Interviewer: The target is the hydrogenase maturation factor HypC from Nitrosomonadales: MCMAVPSRIVALDGVMATVESYGCQRQVSLMLLDEEVSIGDYLLVRAGGLAFERIEAEQALQALALMDEIAATDGGDVHTW

The starting antibody Fv, numbered sequentially along each chain, is: VH: EVQLLESGGGLVQPGGSLRLSCAASGFTFDVLALAWVRQAPGKGLEWVSLLFILSGRTYYADSVKGRFTISRDNSKNTLFLQMNRLRVEDTAVYFCVRLDEEGELEFDLWGRGTLVTVSS VL: DIQMTQSPSTLSASVGDRVTMTCRASQTVGLLLAWYQQKPGKAPKLLIYQASNLQSGIPSRFSGSGSGTEFTLTISSLQPDDVATYYCQQSLALWTFGLGTKVEIK

The predicted pose of the binder on its target:
């Protein structure tokens, strides 16, 4: 379950997108987004599969790097909370 | 308390037009979107159209694209459904519904409905 | 286009029975599934959102479960007030309802 992390768009199909984070793909709804998106964009996704915000790639990569540091410190996985 | 009240239903011949209204009250809360859902007599539910309040983006079911237009007035407290080129299969009770503000895509408030009958 | 299939079409049970009904999507919808109750002559009422969350004001005998393509609505102890038709609805790609399950008392 690829929750709570920035997720990269790998495919688009109308009001749906396939996104990927940490090697996990899922379909999400784009209906809450007010702007057009493209393959390669990063989205924030709520639990259940609702994309609610597009974020810049630099912000997404910084957030993912921080999450990787937290996971290494806890000795645990990135949580899907 | 937020309430939704539909009006404008009636009897119309095939090929005719009709305009439904939905009055929304109790605006102490933001509304994410308003929509129309219909139910033919003795049948199930069919989503018809939706309008996001802030962005103005609209969506339509394939069965009504090009014939129906969803809109709202400048006061933003009345939703409309303009129905053109009506067909017998458009006969239904039309419900005005609210999409939840919490960013969940479900209809949490329903009006009582208004009956549209398309018959020659 | 995502199709929603509900079963059974009609369900008869006694007061106090545990009742389950199912909803199947033609492709995964994740957790983006809701359940509605509709009594004759009334507008539908939201019961469950995001597969398993109980809407405010709905009795705790109602529960939802499932994810992806298979979902279940359960009434733990059927009451006379629960006589209604129940609809599921996906919201991943626009909105599509199932055809409903009518619940009756024997």
């Amino acid at each position: 379950m690829c929750m709570a992390v920035p997720s990269r768009i790998v495919a688009l199909d109308g009001v749906m997108a396939t996104v990927e984070s940490y090697g996990c793909q899922r379909q999400v709804s784009l209906m809450l987004l007010d702007e057009e998106v493209s393959i390669g964009d990063y989205l924030l996704v709520r639990a259940g599969g609702l994309a609610f915000e597009r974020i810049e790639a630099e912000q997404a990569l910084q957030a993912l790097a921080l999450m990787d540091e937290i996971a290494a410190t806890d000795g645990g996985d990135v949580h899907t909370w | 308390e937020v309430q939704l009240l539909e009006s404008g239903g009636g009897l119309v011949q095939p090929g005719g037009s009709l305009r439904l209204s939905c009055a929304a009250s109790g605006f102490t809360f933001d509304v994410l979107a308003l929509a129309w859902v219909r139910q033919a007599p003795g049948k199930g539910l069919e989503w018809v159209s939706l309008l996001f309040i802030l962005s103005g983006r609209t969506y339509y079911a394939d069965s009504v694209k090009g014939r129906f237009t969803i809109s709202r007035d400048n006061s933003k407290n009345t939703l409309f459904l303009q129905m053109n080129r009506l067909r017998v299969e458009d006969t239904a009770v039309y419900f005005c519904v609210r999409l939840d503000e919490e960013g969940e895509l479900e209809f949490d408030l329903w009006g009582r409905g208004t009956l549209v009958t398309v018959s020659s | 286009d995502i199709q929603m299939t509900q079963s059974p079409s009609t369900l008869s049970a006694s007061v106090g029975d545990r009742v389950t009904m199912t909803c199947r999507a033609s492709q995964t919808v994740g957790l983006l599934l809701a359940w509605y109750q509709q009594k004759p002559g009334k507008a539908p009422k939201l019961l469950i959102y995001q597969a398993s969350n109980l809407q405010s004001g709905i009795p705790s005998r109602f529960s939802g479960s499932g994810s992806g393509t298979e979902f279940t609505l359960t009434i733990s102890s059927l009451q006379p007030d629960d006589v209604a038709t129940y609809y599921c609805q996906q919201s991943l790609a626009l909105w599509t309802f199932g055809l409903g399950t009518k619940v009756e008392i024997k």

Designer: Every structure and change in binding here is a prediction, not a measurement.

Interviewer: The first candidate is H:G103→Q/L:A93→I, where H: and L: mark the binder's heavy and light chains and target residues go unprefixed. The glycine's backbone hydrogen-bonds to R46, and the alanine sits against M16. What happens?

Designer: The model finds it far less likely to bind and cannot place it reliably. Either small residue may occupy a spot too tight for a larger one, but the pairing hides which.

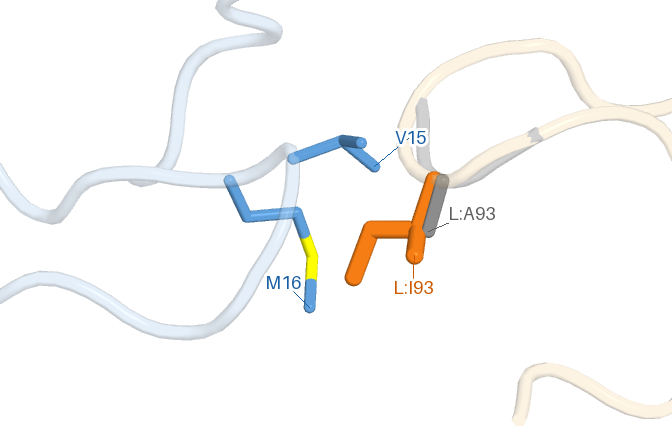
L:A93→I near V15 and M16, laid onto the earlier pose, with the old side chain gray, the new one orange and target residues blue. Only one of the repeated predictions is pictured each time, with dashes for its possible hydrogen bonds; the description keeps to bonds found in a majority of the models.

Interviewer: What about L:W95→F? The tryptophan rests against M31.

Designer: That is more likely to bind, by the model, and becomes the best design so far. Phenylalanine keeps the contact, H:Y59 and L:L94 also reach M31, and L:L31 gains a backbone hydrogen bond with G48. The smaller ring may let its neighbors close around the methionine.

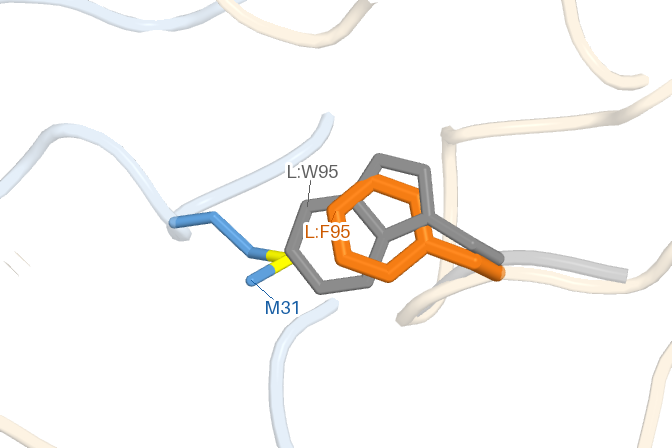
L:W95→F beside M31.

Interviewer: Next is L:L32→F, at a leucine lying across G48, G49 and L50.

Designer: Predicted binding becomes far less likely. The ring touches G48 and L50 but not G49, the pose shifts, and H:R57 loses its salt bridge to D34 and its hydrogen bond to M31. The extra bulk probably levers the binder out of position.

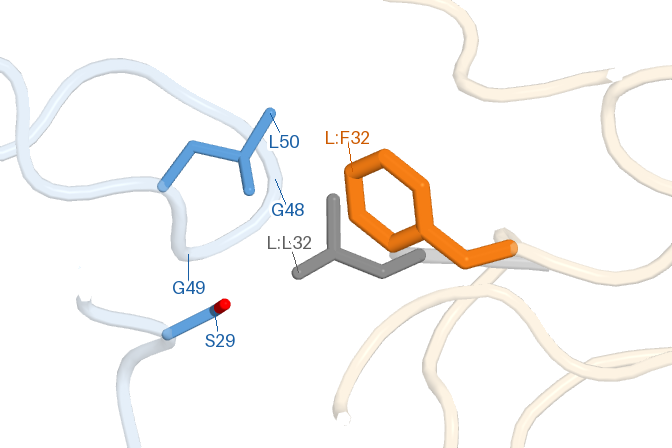
L:L32→F with S29, G48, G49 and L50.

Interviewer: And H:L50→M/L:L31→W? H:L50 has no consistent target contact, while L:L31 touches G48 and bonds with it backbone to backbone.

Designer: By the model, this pair is much less likely to bind. Methionine only grazes M31, and tryptophan touches G48 without the hydrogen bond. H:Y59 and L:L94 also leave M31. These losses may explain it, though neither mutation is isolated.

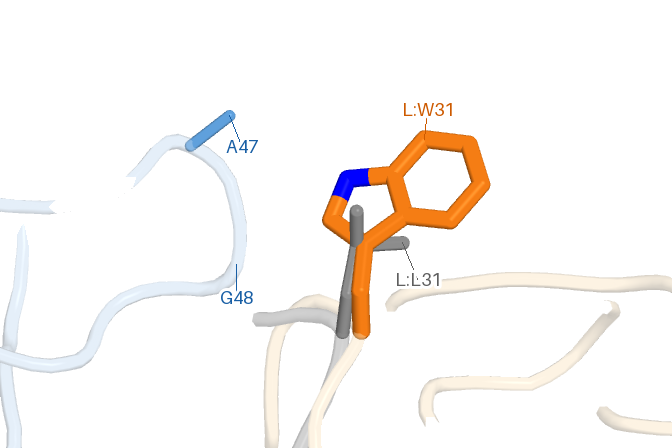
L:L31→W near A47 and G48.

Interviewer: In CDR-H3, take H:E104→L/H:L105→V. The glutamate touches L50 and forms a salt bridge with R46; the leucine meets M31 and L50.

Designer: The prediction is that it is less likely to bind. Valine keeps both partners, but the new leucine merely brushes L50 and has no charge to offer R46. The missing salt bridge is a plausible cause, although the shorter valine could contribute.

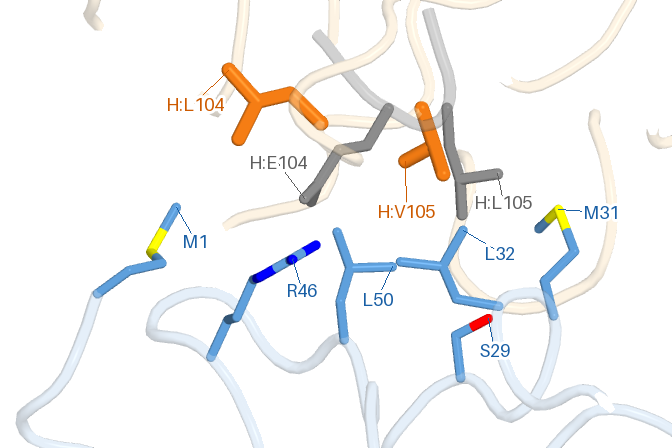
H:E104→L/H:L105→V with M31, L32, R46 and L50.

Interviewer: How about H:R57→P/L:L94→I? The arginine hydrogen-bonds to the backbone of M31 and L33 and pairs with D34. The leucine contacts V15 and M31.

Designer: It is far less likely to bind, and the model gives no dependable pose. Proline can supply neither the hydrogen bonds nor the charge, so I suspect it, but the isoleucine cannot be judged separately.

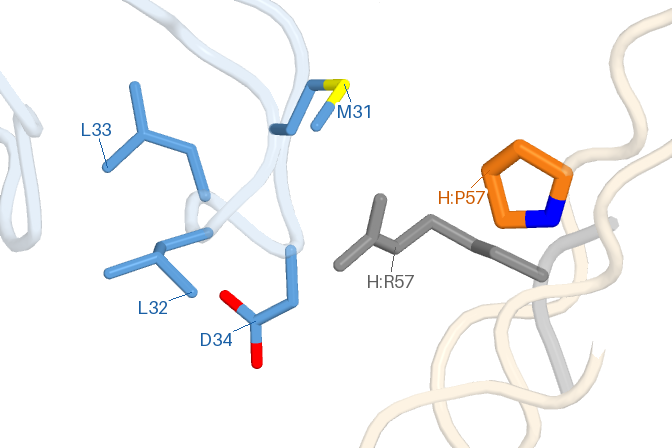
H:R57→P beside M31, L32, L33 and D34.

Interviewer: H:Y59 lies against V15 and M31. What does H:Y59→W do?

Designer: It leaves the design much less likely to bind, by the model. Tryptophan keeps both contacts and adds a hydrogen bond to the M31 backbone, but H:R57 loses its salt bridge and H:L105 leaves M31. The larger ring seems to gain its bond at other residues' expense.

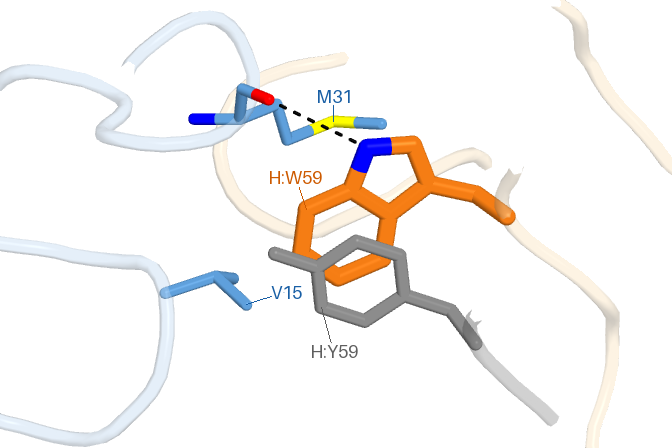
H:Y59→W with V15 and M31.

Interviewer: Then H:Y59→R/L:S91→V changes the same tyrosine, plus a serine that just skims S29.

Designer: Here too the model says far less likely to bind. Arginine bonds to the backbone of L30 and M31, while valine lightly touches M31 and L50. The pose moves, and H:R57 loses its bonds to M31 and D34. Both replacements for the tyrosine may compete with H:R57, though valine confounds this case.

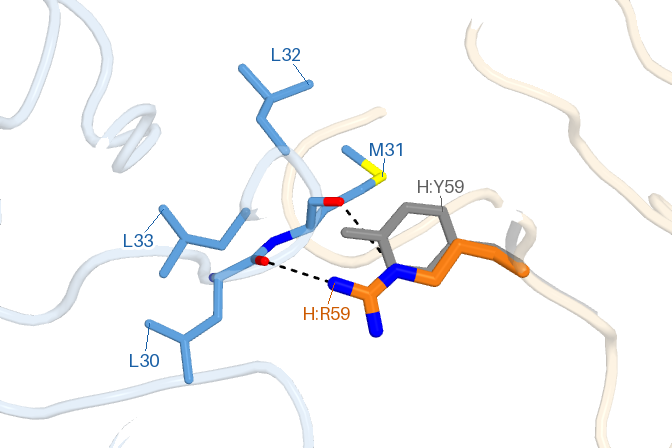
H:Y59→R near L30, M31, L32 and L33, with the old binder laid onto the new pose.

Interviewer: Also in CDR-H2, H:F52 touches M31. What of H:F52→W?

Designer: Binding is less likely in the model. Tryptophan contacts the target's L32 instead of M31, which suggests the wider ring cannot sit where phenylalanine does.

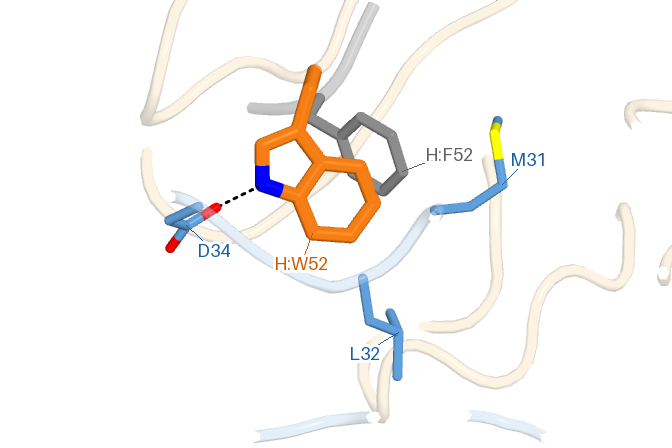
H:F52→W with M31, L32 and D34.

Interviewer: Suppose H:R57→H comes alone, replacing the arginine that holds M31, L33 and D34.

Designer: The model rates it far less likely to bind. Histidine touches D34, but the salt bridge and hydrogen bonds are gone. Being shorter and mostly uncharged, it probably cannot serve the backbone carbonyls and the aspartate together.

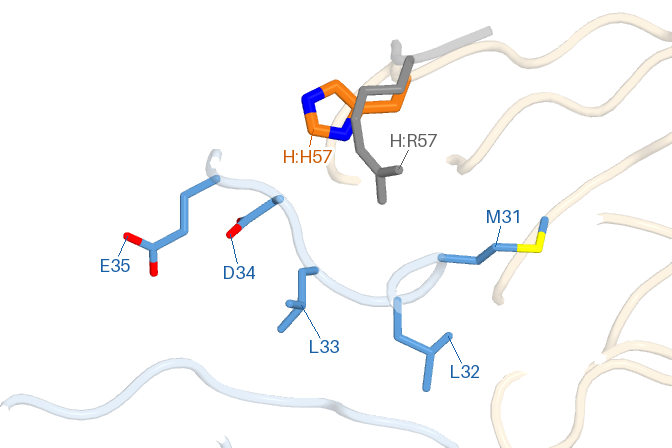
H:R57→H beside M31, L33 and D34.

Interviewer: Consider H:L34→M/L:G30→N. The leucine makes no regular target contact, and the glycine only grazes G48.

Designer: This candidate is more likely to bind, by the model, and is now the best design so far. Asparagine hydrogen-bonds to the Q27 backbone, while methionine stays off the target and H:Y59 loses M31. The new bond is an appealing explanation, but an indirect effect of methionine remains possible.

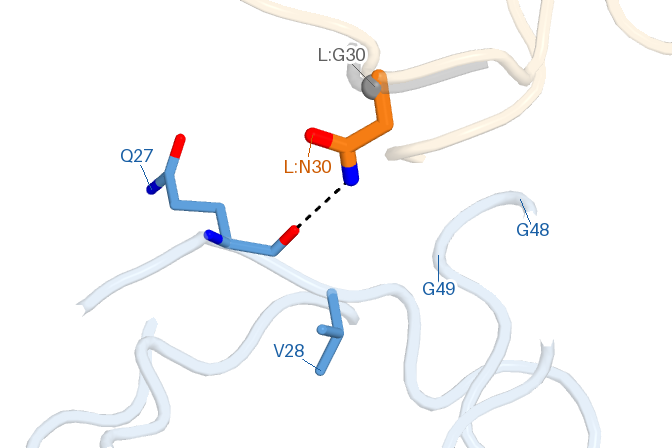
L:G30→N with Q27, V28, G48 and G49.

Interviewer: Nearby, L:T28 brushes Q27. How does L:T28→F fare?

Designer: It is about as likely to bind in the model, so threonine stays. The ring finds no lasting contact, suggesting that this edge position contributes little.

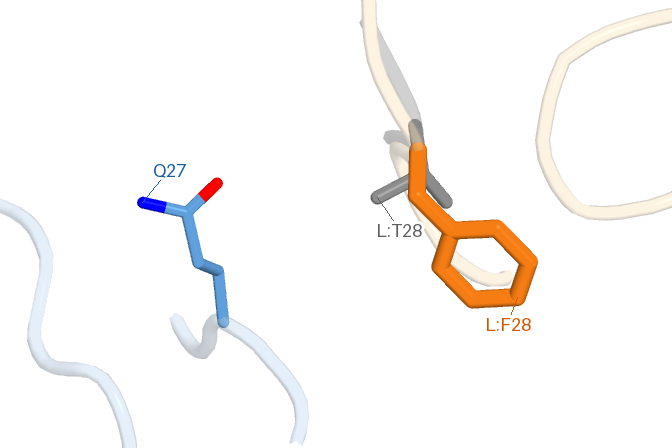
L:T28→F near Q27.

Interviewer: And H:F52→V, with the phenylalanine now touching both M31 and L32?

Designer: That comes out less likely to bind, by the model. Valine hardly reaches M31, and although H:S55 meets D34, H:R57 loses its bonds to M31 and D34. Given the tryptophan result, phenylalanine seems the right size, and it may help position the arginine.

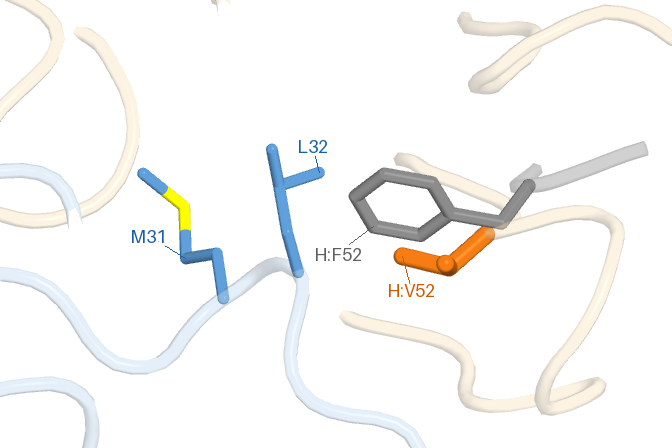
H:F52→V with M31 and L32.

Interviewer: What about L:N30→K, at the asparagine bonded to the Q27 backbone?

Designer: The model makes binding far less likely. Lysine keeps that bond and reaches G48 and G49, but L:L31, L:L32 and L:L92 lose contact with G48, G49 and V28, respectively. The longer side chain may crowd them out.

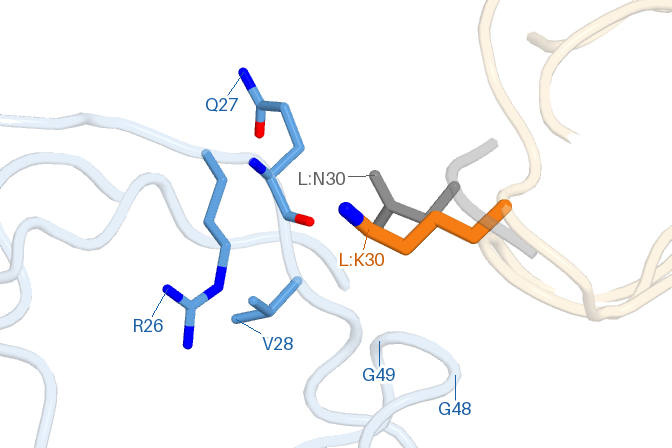
L:N30→K with Q27, V28, G48 and G49.

Interviewer: In CDR-L3, L:L92 spans M16, Q27, V28 and S29, and its backbone hydrogen-bonds to S29. What does L:L92→M bring?

Designer: A design more likely to bind, by the model, which takes over as the best design so far. Methionine keeps all those interactions. Elsewhere, H:S55 gains D34 and L:N30 gains G49, while H:F52 loses M31 and L:L32 loses G49. The contacts don't clearly explain it; perhaps the flexible, unbranched chain fits these strands better.

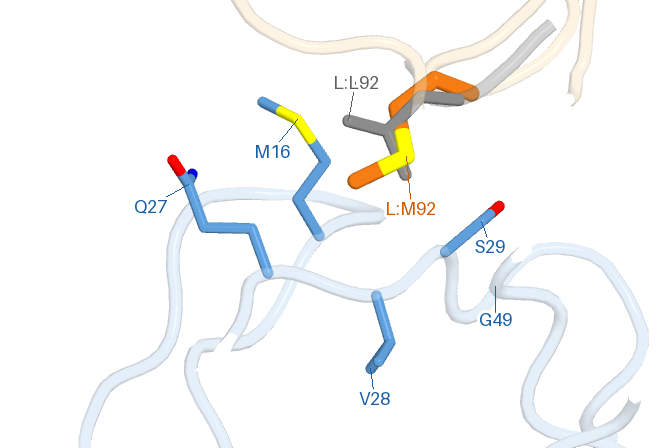
L:L92→M with M16, Q27, V28 and S29.

Interviewer: Now L:L94→S, where the leucine leans on M31.

Designer: It is much less likely to bind, the model predicts. Serine scarcely touches V15 and M31, H:Y59 loses V15, and H:L105 loses the target's L32. A small polar residue probably leaves this hydrophobic patch poorly covered.

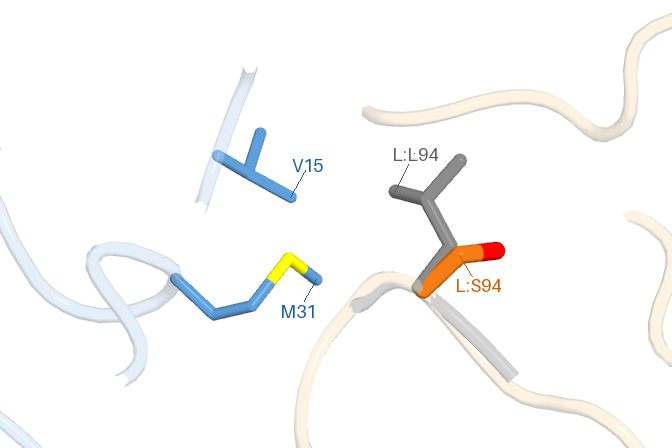
L:L94→S with V15 and M31.

Interviewer: And L:N30→F/L:L94→Y? The asparagine bonds to Q27 and touches G49, and the leucine meets M31.

Designer: By the model, binding is again far less likely. Phenylalanine lies against G48 and G49 but cannot make the Q27 bond. Tyrosine contacts V15 and M31, and the H:R57 salt bridge disappears. Either ring could be too bulky.

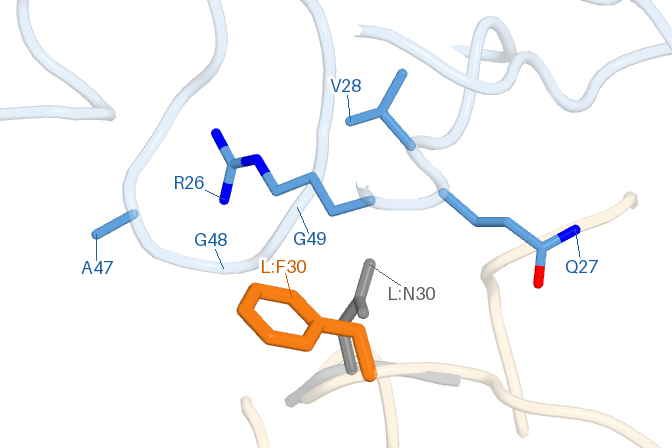
L:N30→F with Q27, V28, G48 and G49.

Interviewer: Which design is best overall?

Designer: The one carrying H:L34→M/L:G30→N/L:L92→M/L:W95→F. By the model it is far more likely to bind than the start, and its predicted interface is confident: VH: EVQLLESGGGLVQPGGSLRLSCAASGFTFDVLAMAWVRQAPGKGLEWVSLLFILSGRTYYADSVKGRFTISRDNSKNTLFLQMNRLRVEDTAVYFCVRLDEEGELEFDLWGRGTLVTVSS VL: DIQMTQSPSTLSASVGDRVTMTCRASQTVNLLLAWYQQKPGKAPKLLIYQASNLQSGIPSRFSGSGSGTEFTLTISSLQPDDVATYYCQQSMALFTFGLGTKVEIK

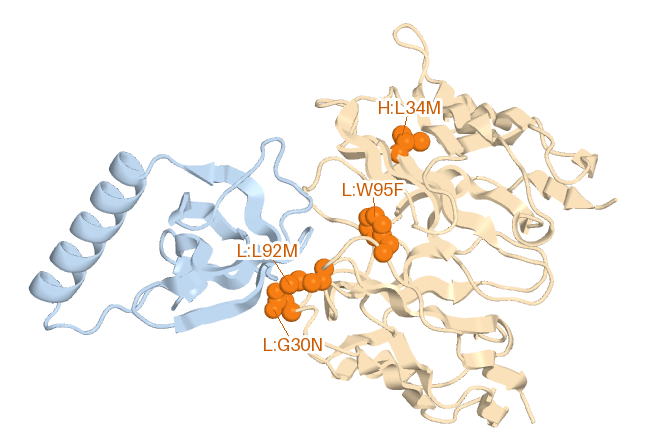
The whole final complex, with the target pale blue, the binder pale orange and side chains that differ from the start as orange spheres.

Interviewer: So what does this target want from a binder?

Designer: The predictions favor arginine at H:57, bonding to the M31 and L33 backbone and pairing with D34. Around V15, M31, L32 and L50, they favor well-fitted hydrophobic side chains: phenylalanine at L:95, leucine at L:94 and H:105, and tyrosine at H:59. Phenylalanine is also preferred at H:52, though it has no steady contact in the final design.

Along the strands, they favor methionine at L:92 and a compact hydrogen-bonding residue, asparagine, at L:30. Leucines at L:31 and L:32 suit the G48 turn. Keeping H:G103, L:A93 and H:E104 looks prudent, though each changes only alongside another mutation.

They disfavor larger aromatic rings at these contacts, lysine at L:30, and shrinking L:L94 or H:F52. A new contact seldom appears to pay when it displaces established ones, particularly those of H:R57.